Q: What surface does the binder cover on the target, the regulatory protein ArsR from Pseudomonadota?

A: A long, mostly helical and largely hydrophobic stretch with scattered charges. The binder is a 64-residue minibinder with two helices joined by a loop. All structures and outcomes here are computer predictions, not measurements.

Q: Here are the starting sequences.

Target: MAKFLTDLDRTFSALADPTRRAIVSRLCDGPKSVSELAEPFEIALPSLLKHVRVLEQSGLVRSEKIGRVRTCSIEPRALQATEAWLQQHISGWQKRLDRMEAHIERMMRKK

Binder: DEEIEKIERIIVIIAKIIKMNKLMDKIEKMIADDDFDDEEEEEIYKLLRKAKKTFIDVKKIIKQ

Co-folded model of the target and the binder:
Amino acid sequence: MAKFLTDLDRTFSALADPTRRAIVSRLCDGPKSVSELAEPFEIALPSLLKHVRVLEQSGLVRSEKIGRVRTCSIEPRALQATEAWLQQHISGWQKRLDRMEAHIERMMRKK
Amino acid sequence: DEEIEKIERIIVIIAKIIKMNKLMDKIEKMIADDDFDDEEEEEIYKLLRKAKKTFIDVKKIIKQ
Repeated sequence: MAKFLTDLDRTFSALADPTRRAIVSRLCDGPKSVSELAEPFEIALPSLLKHVRVLEQSGLVRSEKIGRVRTCSIEPRALQATEAWLQQHISGWQKRLDRMEAHIERMMRKK
Repeated sequence: DEEIEKIERIIVIIAKIIKMNKLMDKIEKMIADDDFDDEEEEEIYKLLRKAKKTFIDVKKIIKQ
């Protein structure tokens, strides 16, 4: 249980960054080299590699070096637990939103 | 394949949840001192509508 929650925490932390979300989205189209991933973001290669390392540590991405080229690919089963977790938490997010709306309506009614 | 399509959906869902939480956090900050003018009130409702729409989008994607 604790290891499972730690893995979910790593997944959310890895995907909280918009650059890392974009990297994973591009890898959904198929494996890409580190150079190919860096090109559209206009960031330095060392910075791109730091993002890839975070994604690797979360288990979302794997990379391997074939010759002189490092190729990144999606780890398809990495997000299986995350999907189930999201479905189980829908009601909690709904409740937070409902409470906020009710609070705002109460505040506005007094004015 | 199917697993890749699931990953794409999950990424979109996570991005929308992050957006929804940021919108709600901003609203909470704006209403914290219970002192806002008509322009701030209008902004609060605008942000609330965006948060609600974002959550509706999340629910639709999860049903797929």

The first variant swaps binder Glu8 to Lys, Ala15 to Gly and Ile31 to Leu. What happens?

A: Glu8 lies against target Cys28 near the like-charged Asp29, Ala15 meets target Arg21, and Ile31 meets target Met107. The variant is predicted to bind more tightly and becomes the running best. Lys8 keeps Cys28, Gly15 only grazes Arg21, and Leu31 adds target His103 and Ile104. Relieved repulsion and broader packing may both contribute.

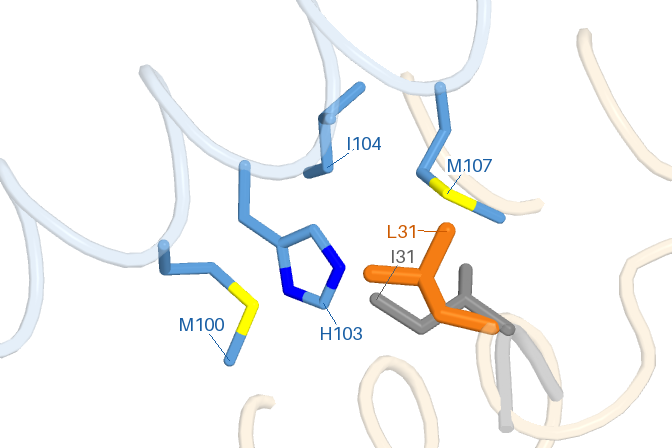
Binder Ile31 to Leu beside target His103, Ile104 and Met107, with the old side chain gray, the new one orange and target residues blue. Dashes in these pictures mark polar contacts in a single prediction; the text goes by what most predictions agree on, which may be fewer bonds.

Q: What about binder Gly15 to Glu, Met24 to Trp and Glu28 to Phe?

A: Gly15 skims target Arg21, Met24 rests on target Arg96, Leu97 and Met100, and Glu28 touches Met100 and forms a salt bridge with Arg96. The calculation disfavors this set. Glu15 pairs with Arg21 and both rings reach target Ile104, but Arg96 loses its links to binder Asn21, Asp25 and position 28. Dismantling that polar cluster probably outweighs the additions.

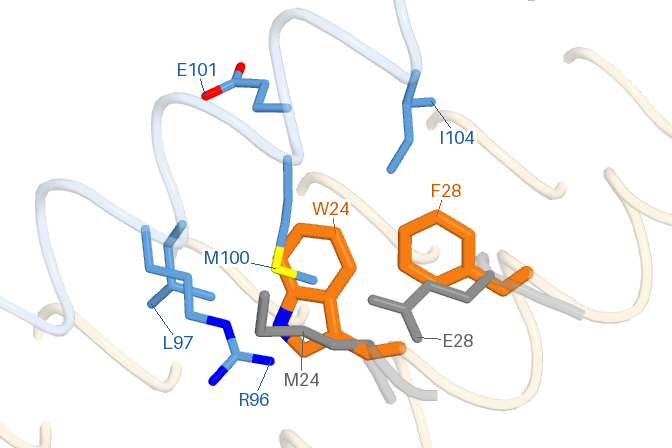
Binder Met24 to Trp and Glu28 to Phe near target Arg96, Leu97, Met100 and Ile104.

Q: And binder Ile4 to Leu with Lys8 to Ile?

A: Both original residues touch target Cys28. Predicted affinity decreases. The replacements still touch Cys28, so the contacts offer no explanation, though losing a positive charge near target Asp29 could matter.

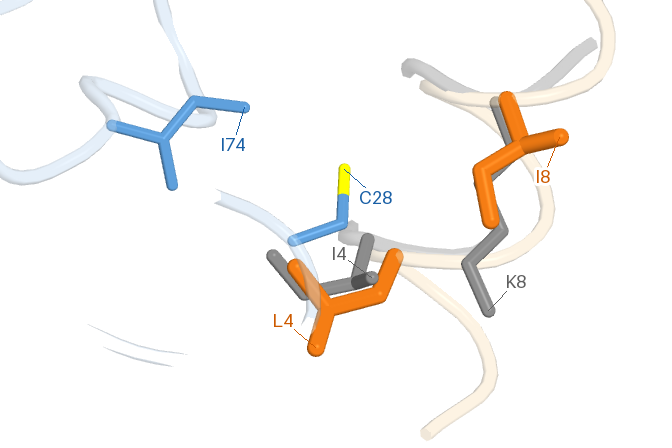
Binder Ile4 to Leu and Lys8 to Ile by target Cys28 and Ile74.

Q: How do binder Ile4 to Met and Tyr45 to Ile fare?

A: Ile4 sits on target Cys28, and Tyr45 on target Ile104 and Met108. This is a predicted gain, and both swaps join the running best. Met4 also reaches target Ile74, while Ile45 largely withdraws from its partners. Methionine's longer, flexible chain may suit this spot, but its effect is not isolated.

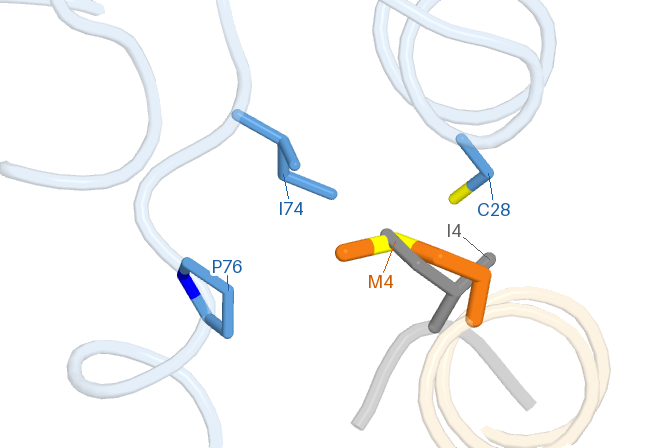
Binder Ile4 to Met near target Cys28, Ile74 and Pro76.

Q: Suppose binder Ile14 goes to Leu and Phe36 to Leu?

A: Ile14 nestles against target Phe12, Leu15 and Thr82, and Phe36, in the loop, touches target Met107. The pair is expected to reduce affinity. Leu36 keeps Met107, but Leu14 loses Leu15, suggesting that isoleucine's shape fits that patch better.

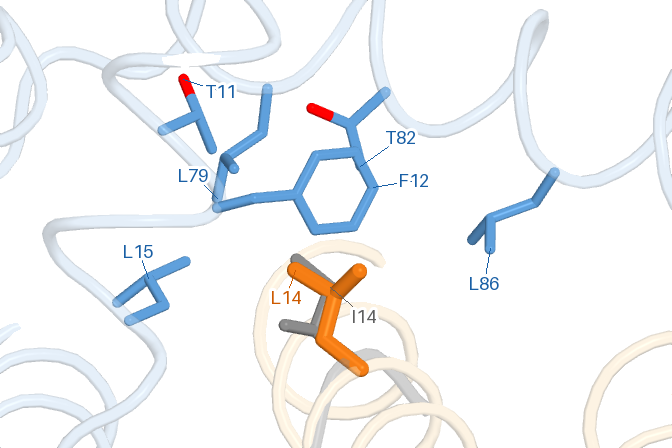
Binder Ile14 to Leu among target Phe12, Leu15 and Thr82.

Q: What of binder Ile18 to Val and Leu31 to Met?

A: Ile18 contacts target Phe12 and Ala16, and Leu31 now contacts target His103 and Ile104. Predicted affinity is about the same, so the running best stands. Both replacements keep those partners, and Met31 adds target Met100. These sites seem to tolerate modest aliphatic changes.

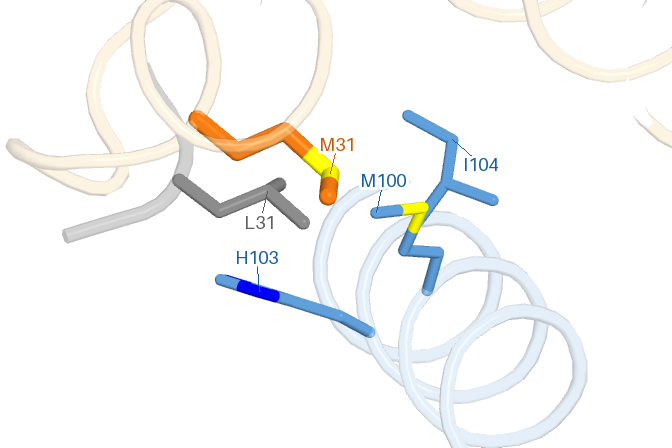
Binder Leu31 to Met beside target Met100, His103 and Ile104.

Q: And binder Glu3 to Phe with Lys8 to Met?

A: Glu3 has no lasting partner, while Lys8 touches target Cys28 and by now forms a salt bridge with Asp29. The predicted loss is large. Phe3 finds target Ile74, but Met8 leaves the interface, and binder Ile11 and Ile18 slip from target Val24 and Ala16 respectively. As with the earlier Ile8 variant, removing the lysine is a plausible cause.

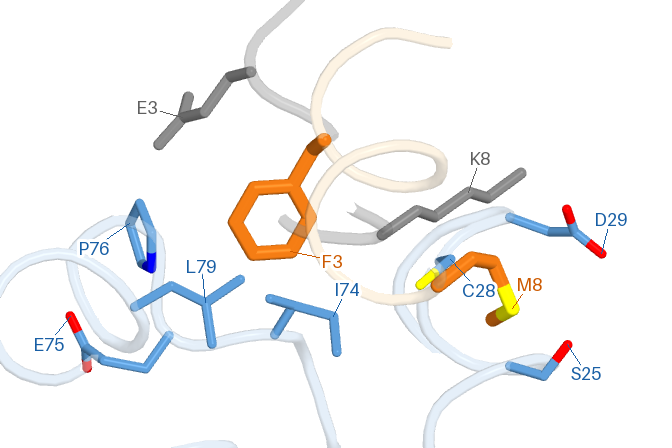
Binder Glu3 to Phe and Lys8 to Met near target Cys28, Asp29 and Ile74.

Q: What follows from binder Ile10 to Leu and Ile17 to Val?

A: Ile10 brushes target Leu79, Thr82 and Glu83, and Ile17 leans on target Leu86 and Trp93. Predicted affinity increases, making this the running best. Leu10 settles against Glu83, and Val17 keeps Trp93 while releasing Leu86. The helix may seat more comfortably, though the contacts do not clearly explain the result.

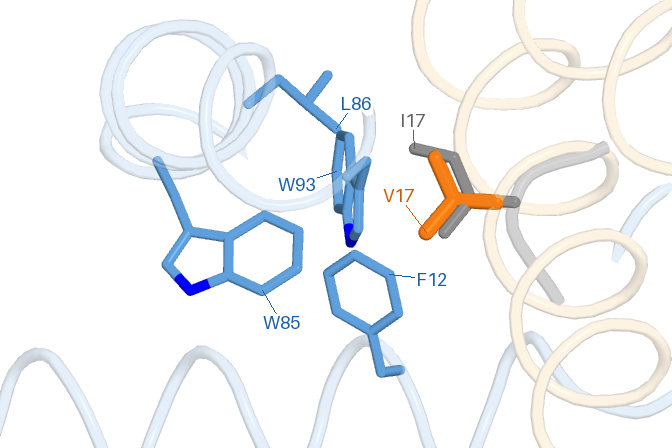
Binder Ile17 to Val near target Leu86 and Trp93.

Q: How about binder Ile18 to Phe and Met24 to Ala?

A: Ile18 touches target Phe12 and Ala16, and Met24 spans target Arg96, Leu97 and Met100. The variant is predicted to bind more weakly. Phe18 adds target Leu15, but Ala24 falls short of Leu97. Shortening Met24 may leave a gap, or the ring may crowd its site.

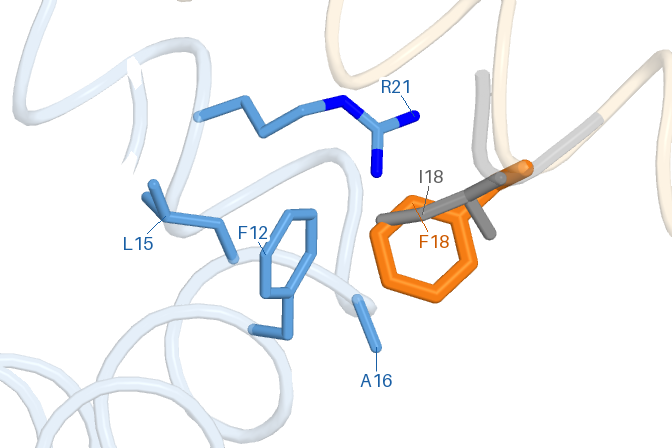
Binder Ile18 to Phe by target Phe12, Leu15 and Ala16.

Q: And binder Lys6 to Arg with Phe55 to Leu?

A: Lys6 forms a salt bridge with target Glu83, and Phe55 covers target Ile90, Trp93, Gln94 and Leu97. The calculation sees little difference, and neither swap is kept. Arg6 preserves the bridge, and Leu55 retains all but Ile90, so an aromatic ring seems dispensable here.

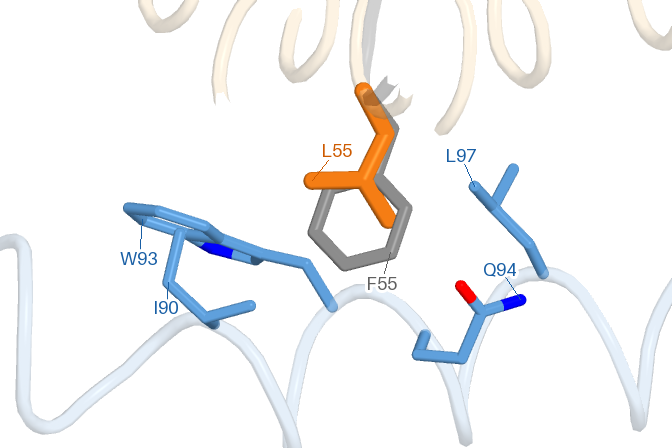
Binder Phe55 to Leu against target Ile90, Trp93, Gln94 and Leu97.

Q: What happens with binder Ile14 to Trp, Glu28 to Tyr and Asp38 to Glu?

A: Ile14 meets target Phe12, Leu15 and Thr82. Glu28 pairs with target Arg96 and touches Met100, while Asp38 pairs with target Lys111. The calculation strongly disfavors the combination. Trp14 adds target Trp85 and Leu86 and a hydrogen bond to Thr82. However, both salt bridges vanish, as does binder Asp25's bridge to Arg96. Losing these pairs is a likely cost, and tryptophan's bulk may be another.

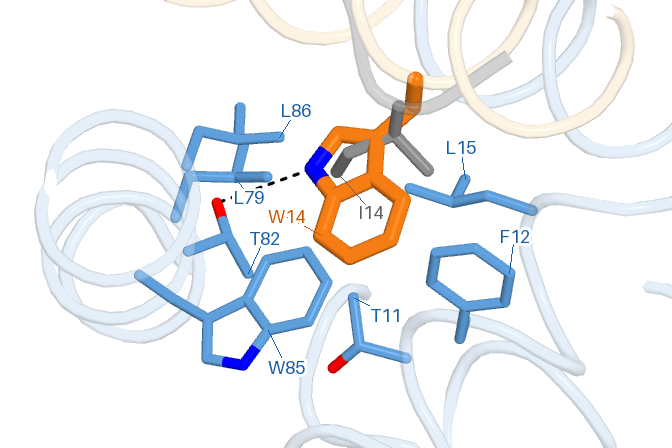
Binder Ile14 to Trp among target Phe12, Leu15, Thr82, Trp85 and Leu86.

Q: What about binder Phe36 to His, Glu41 to Leu and Phe55 to Ile?

A: Phe36 touches target Met107, Glu41 bridges to target Lys111, and Phe55 covers the target patch from Ile90 to Leu97. This is a predicted loss. His36 keeps Met107, Leu41 touches Lys111 without a charge to offer, and Ile55 loses Ile90. Binder Leu48 also leaves target Met100 and Ile104. Since the Leu55 variant loses Ile90 at no apparent cost, looser packing along the second helix is a likelier explanation.

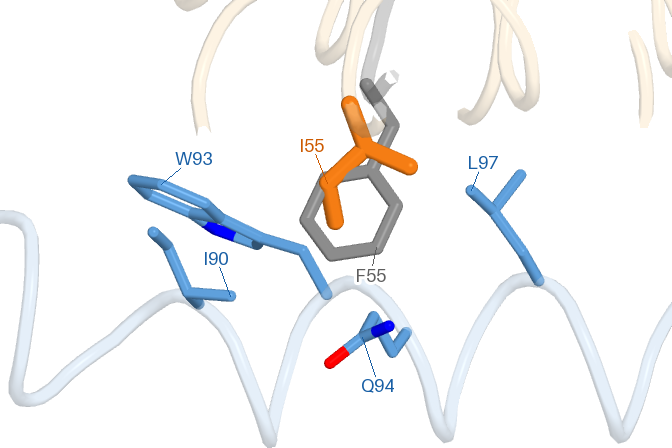
Binder Phe55 to Ile beside target Ile90, Trp93, Gln94 and Leu97.

Q: And binder Ile27 to Trp, Asp34 to Trp and Glu41 to Gln?

A: Ile27 rests on target Met100, Asp34 grazes target Met107, and Glu41 pairs with target Lys111. Predicted affinity decreases sharply. Trp27 spreads onto target His103 and Ile104, Trp34 finds no stable partner, and Gln41 loses the bridge. Binder Glu28 comes off Met100 and Leu31 off Ile104, so Trp27 may be displacing its neighbors.

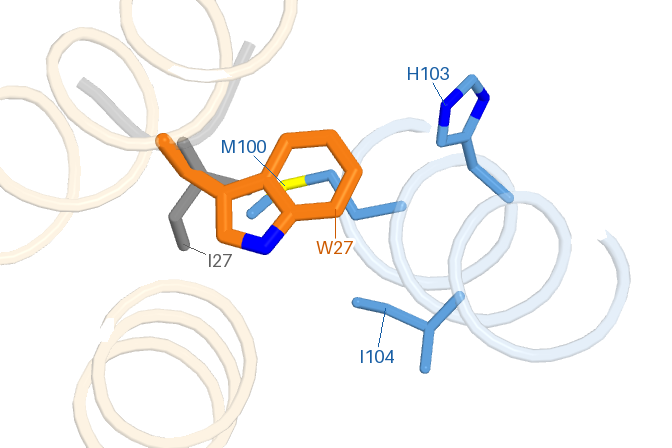
Binder Ile27 to Trp near target Met100, His103 and Ile104.

Q: Suppose binder Ile7 goes to Trp, Leu31 to Ser and Ala51 to Ile?

A: Ile7 contacts target Cys28, Pro76 and Leu79, Leu31 covers target Met100, His103 and Ile104, and Ala51 skims target Leu97. These swaps are expected to reduce affinity. Trp7 reaches widely, including target Val24, Leu60 and Ile74, and Ile51 engages target Trp93 and Leu97. But Ser31 hardly meets its patch, and binder Ile14 loses target Phe12 and Thr82. A small polar residue probably suits position 31 poorly, and Trp7 may shift the helix.

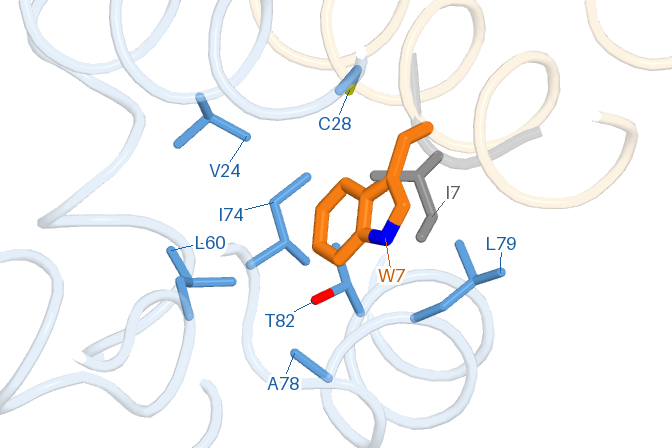
Binder Ile7 to Trp among target Val24, Cys28, Leu60, Ile74 and Leu79.

Q: How does binder Lys6 to Arg fare with Ile11 to Leu?

A: Lys6 pairs with target Glu83, and Ile11 touches target Leu15, Arg21 and Val24. Predicted binding is essentially unchanged, so the running best stays. Arg6 again holds the bridge, and Leu11 trades Arg21 for target Ser25. Both swaps preserve the chemistry, which probably explains the tie.

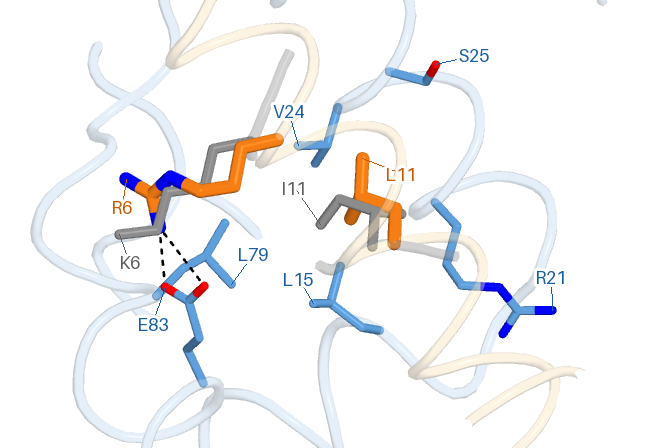
Binder Ile11 to Leu and Lys6 to Arg near target Leu15, Arg21, Val24, Ser25 and Glu83.

Q: And binder Lys52 to Arg with Ile62 to Phe?

A: Lys52 touches target Leu97 and bridges to Glu101, while Ile62 meets target Ile90. The calculation finds no clear change, and the pair is not adopted. Arg52 adds a bridge to target Asp98, and Phe62 adds target Leu86 and Gln87. Why these extra contacts bring no predicted benefit is unclear.

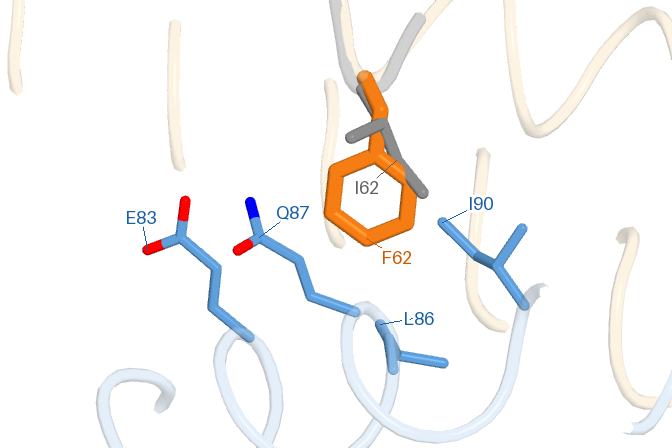
Binder Ile62 to Phe by target Leu86, Gln87 and Ile90.

Q: Which design is best overall?

A: The variant that introduces binder Leu10 and Val17, which also inherits Met4, Lys8, Gly15, Leu31 and Ile45. It is predicted to bind far more tightly than the start, with a confidently modelled interface.

Its sequence: DEEMEKIKRLIVIIGKVIKMNKLMDKIEKMLADDDFDDEEEEEIIKLLRKAKKTFIDVKKIIKQ

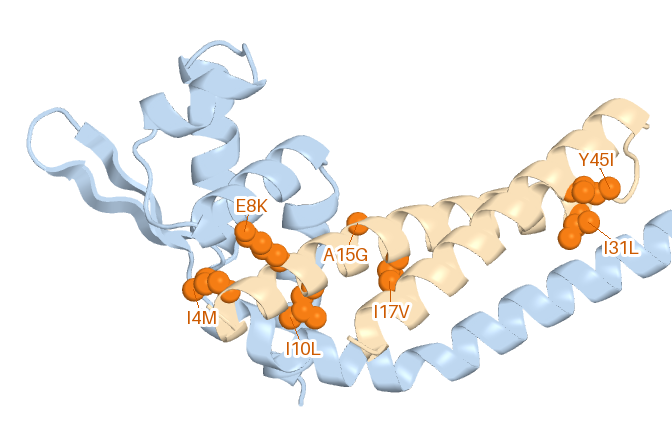
The whole final complex, with the target pale blue, the binder pale orange and side chains that differ from the start as orange spheres.

Q: What does this target want from a binder?

A: The predictions favor medium-sized hydrophobic side chains along the first helix. Binder Met4 and Ile7 cover the area around target Cys28, while Ile11, Ile14 and Ile18 cover target Phe12, Leu15, Ala16 and Val24. Binder Val17 and Met20 meet target Trp93, and Met24, Ile27 and Leu31 follow the target helix from Leu97 to Ile104. The second helix supports this with Leu48 and with Phe or Leu at position 55.

They also favor complementary charges: binder Lys8 by target Asp29, Lys or Arg at binder positions 6 and 52 by target Glu83 and Glu101 respectively, binder Asp25 and Glu28 by target Arg96, and perhaps binder Asp38 and Glu41 by target Lys111.

Variants that strip these charges, shrink binder positions 24 or 31 to Ala or Ser, or introduce tryptophan are disfavored, even when they add contacts. Because the swaps come in groups, each single-position preference remains an inference.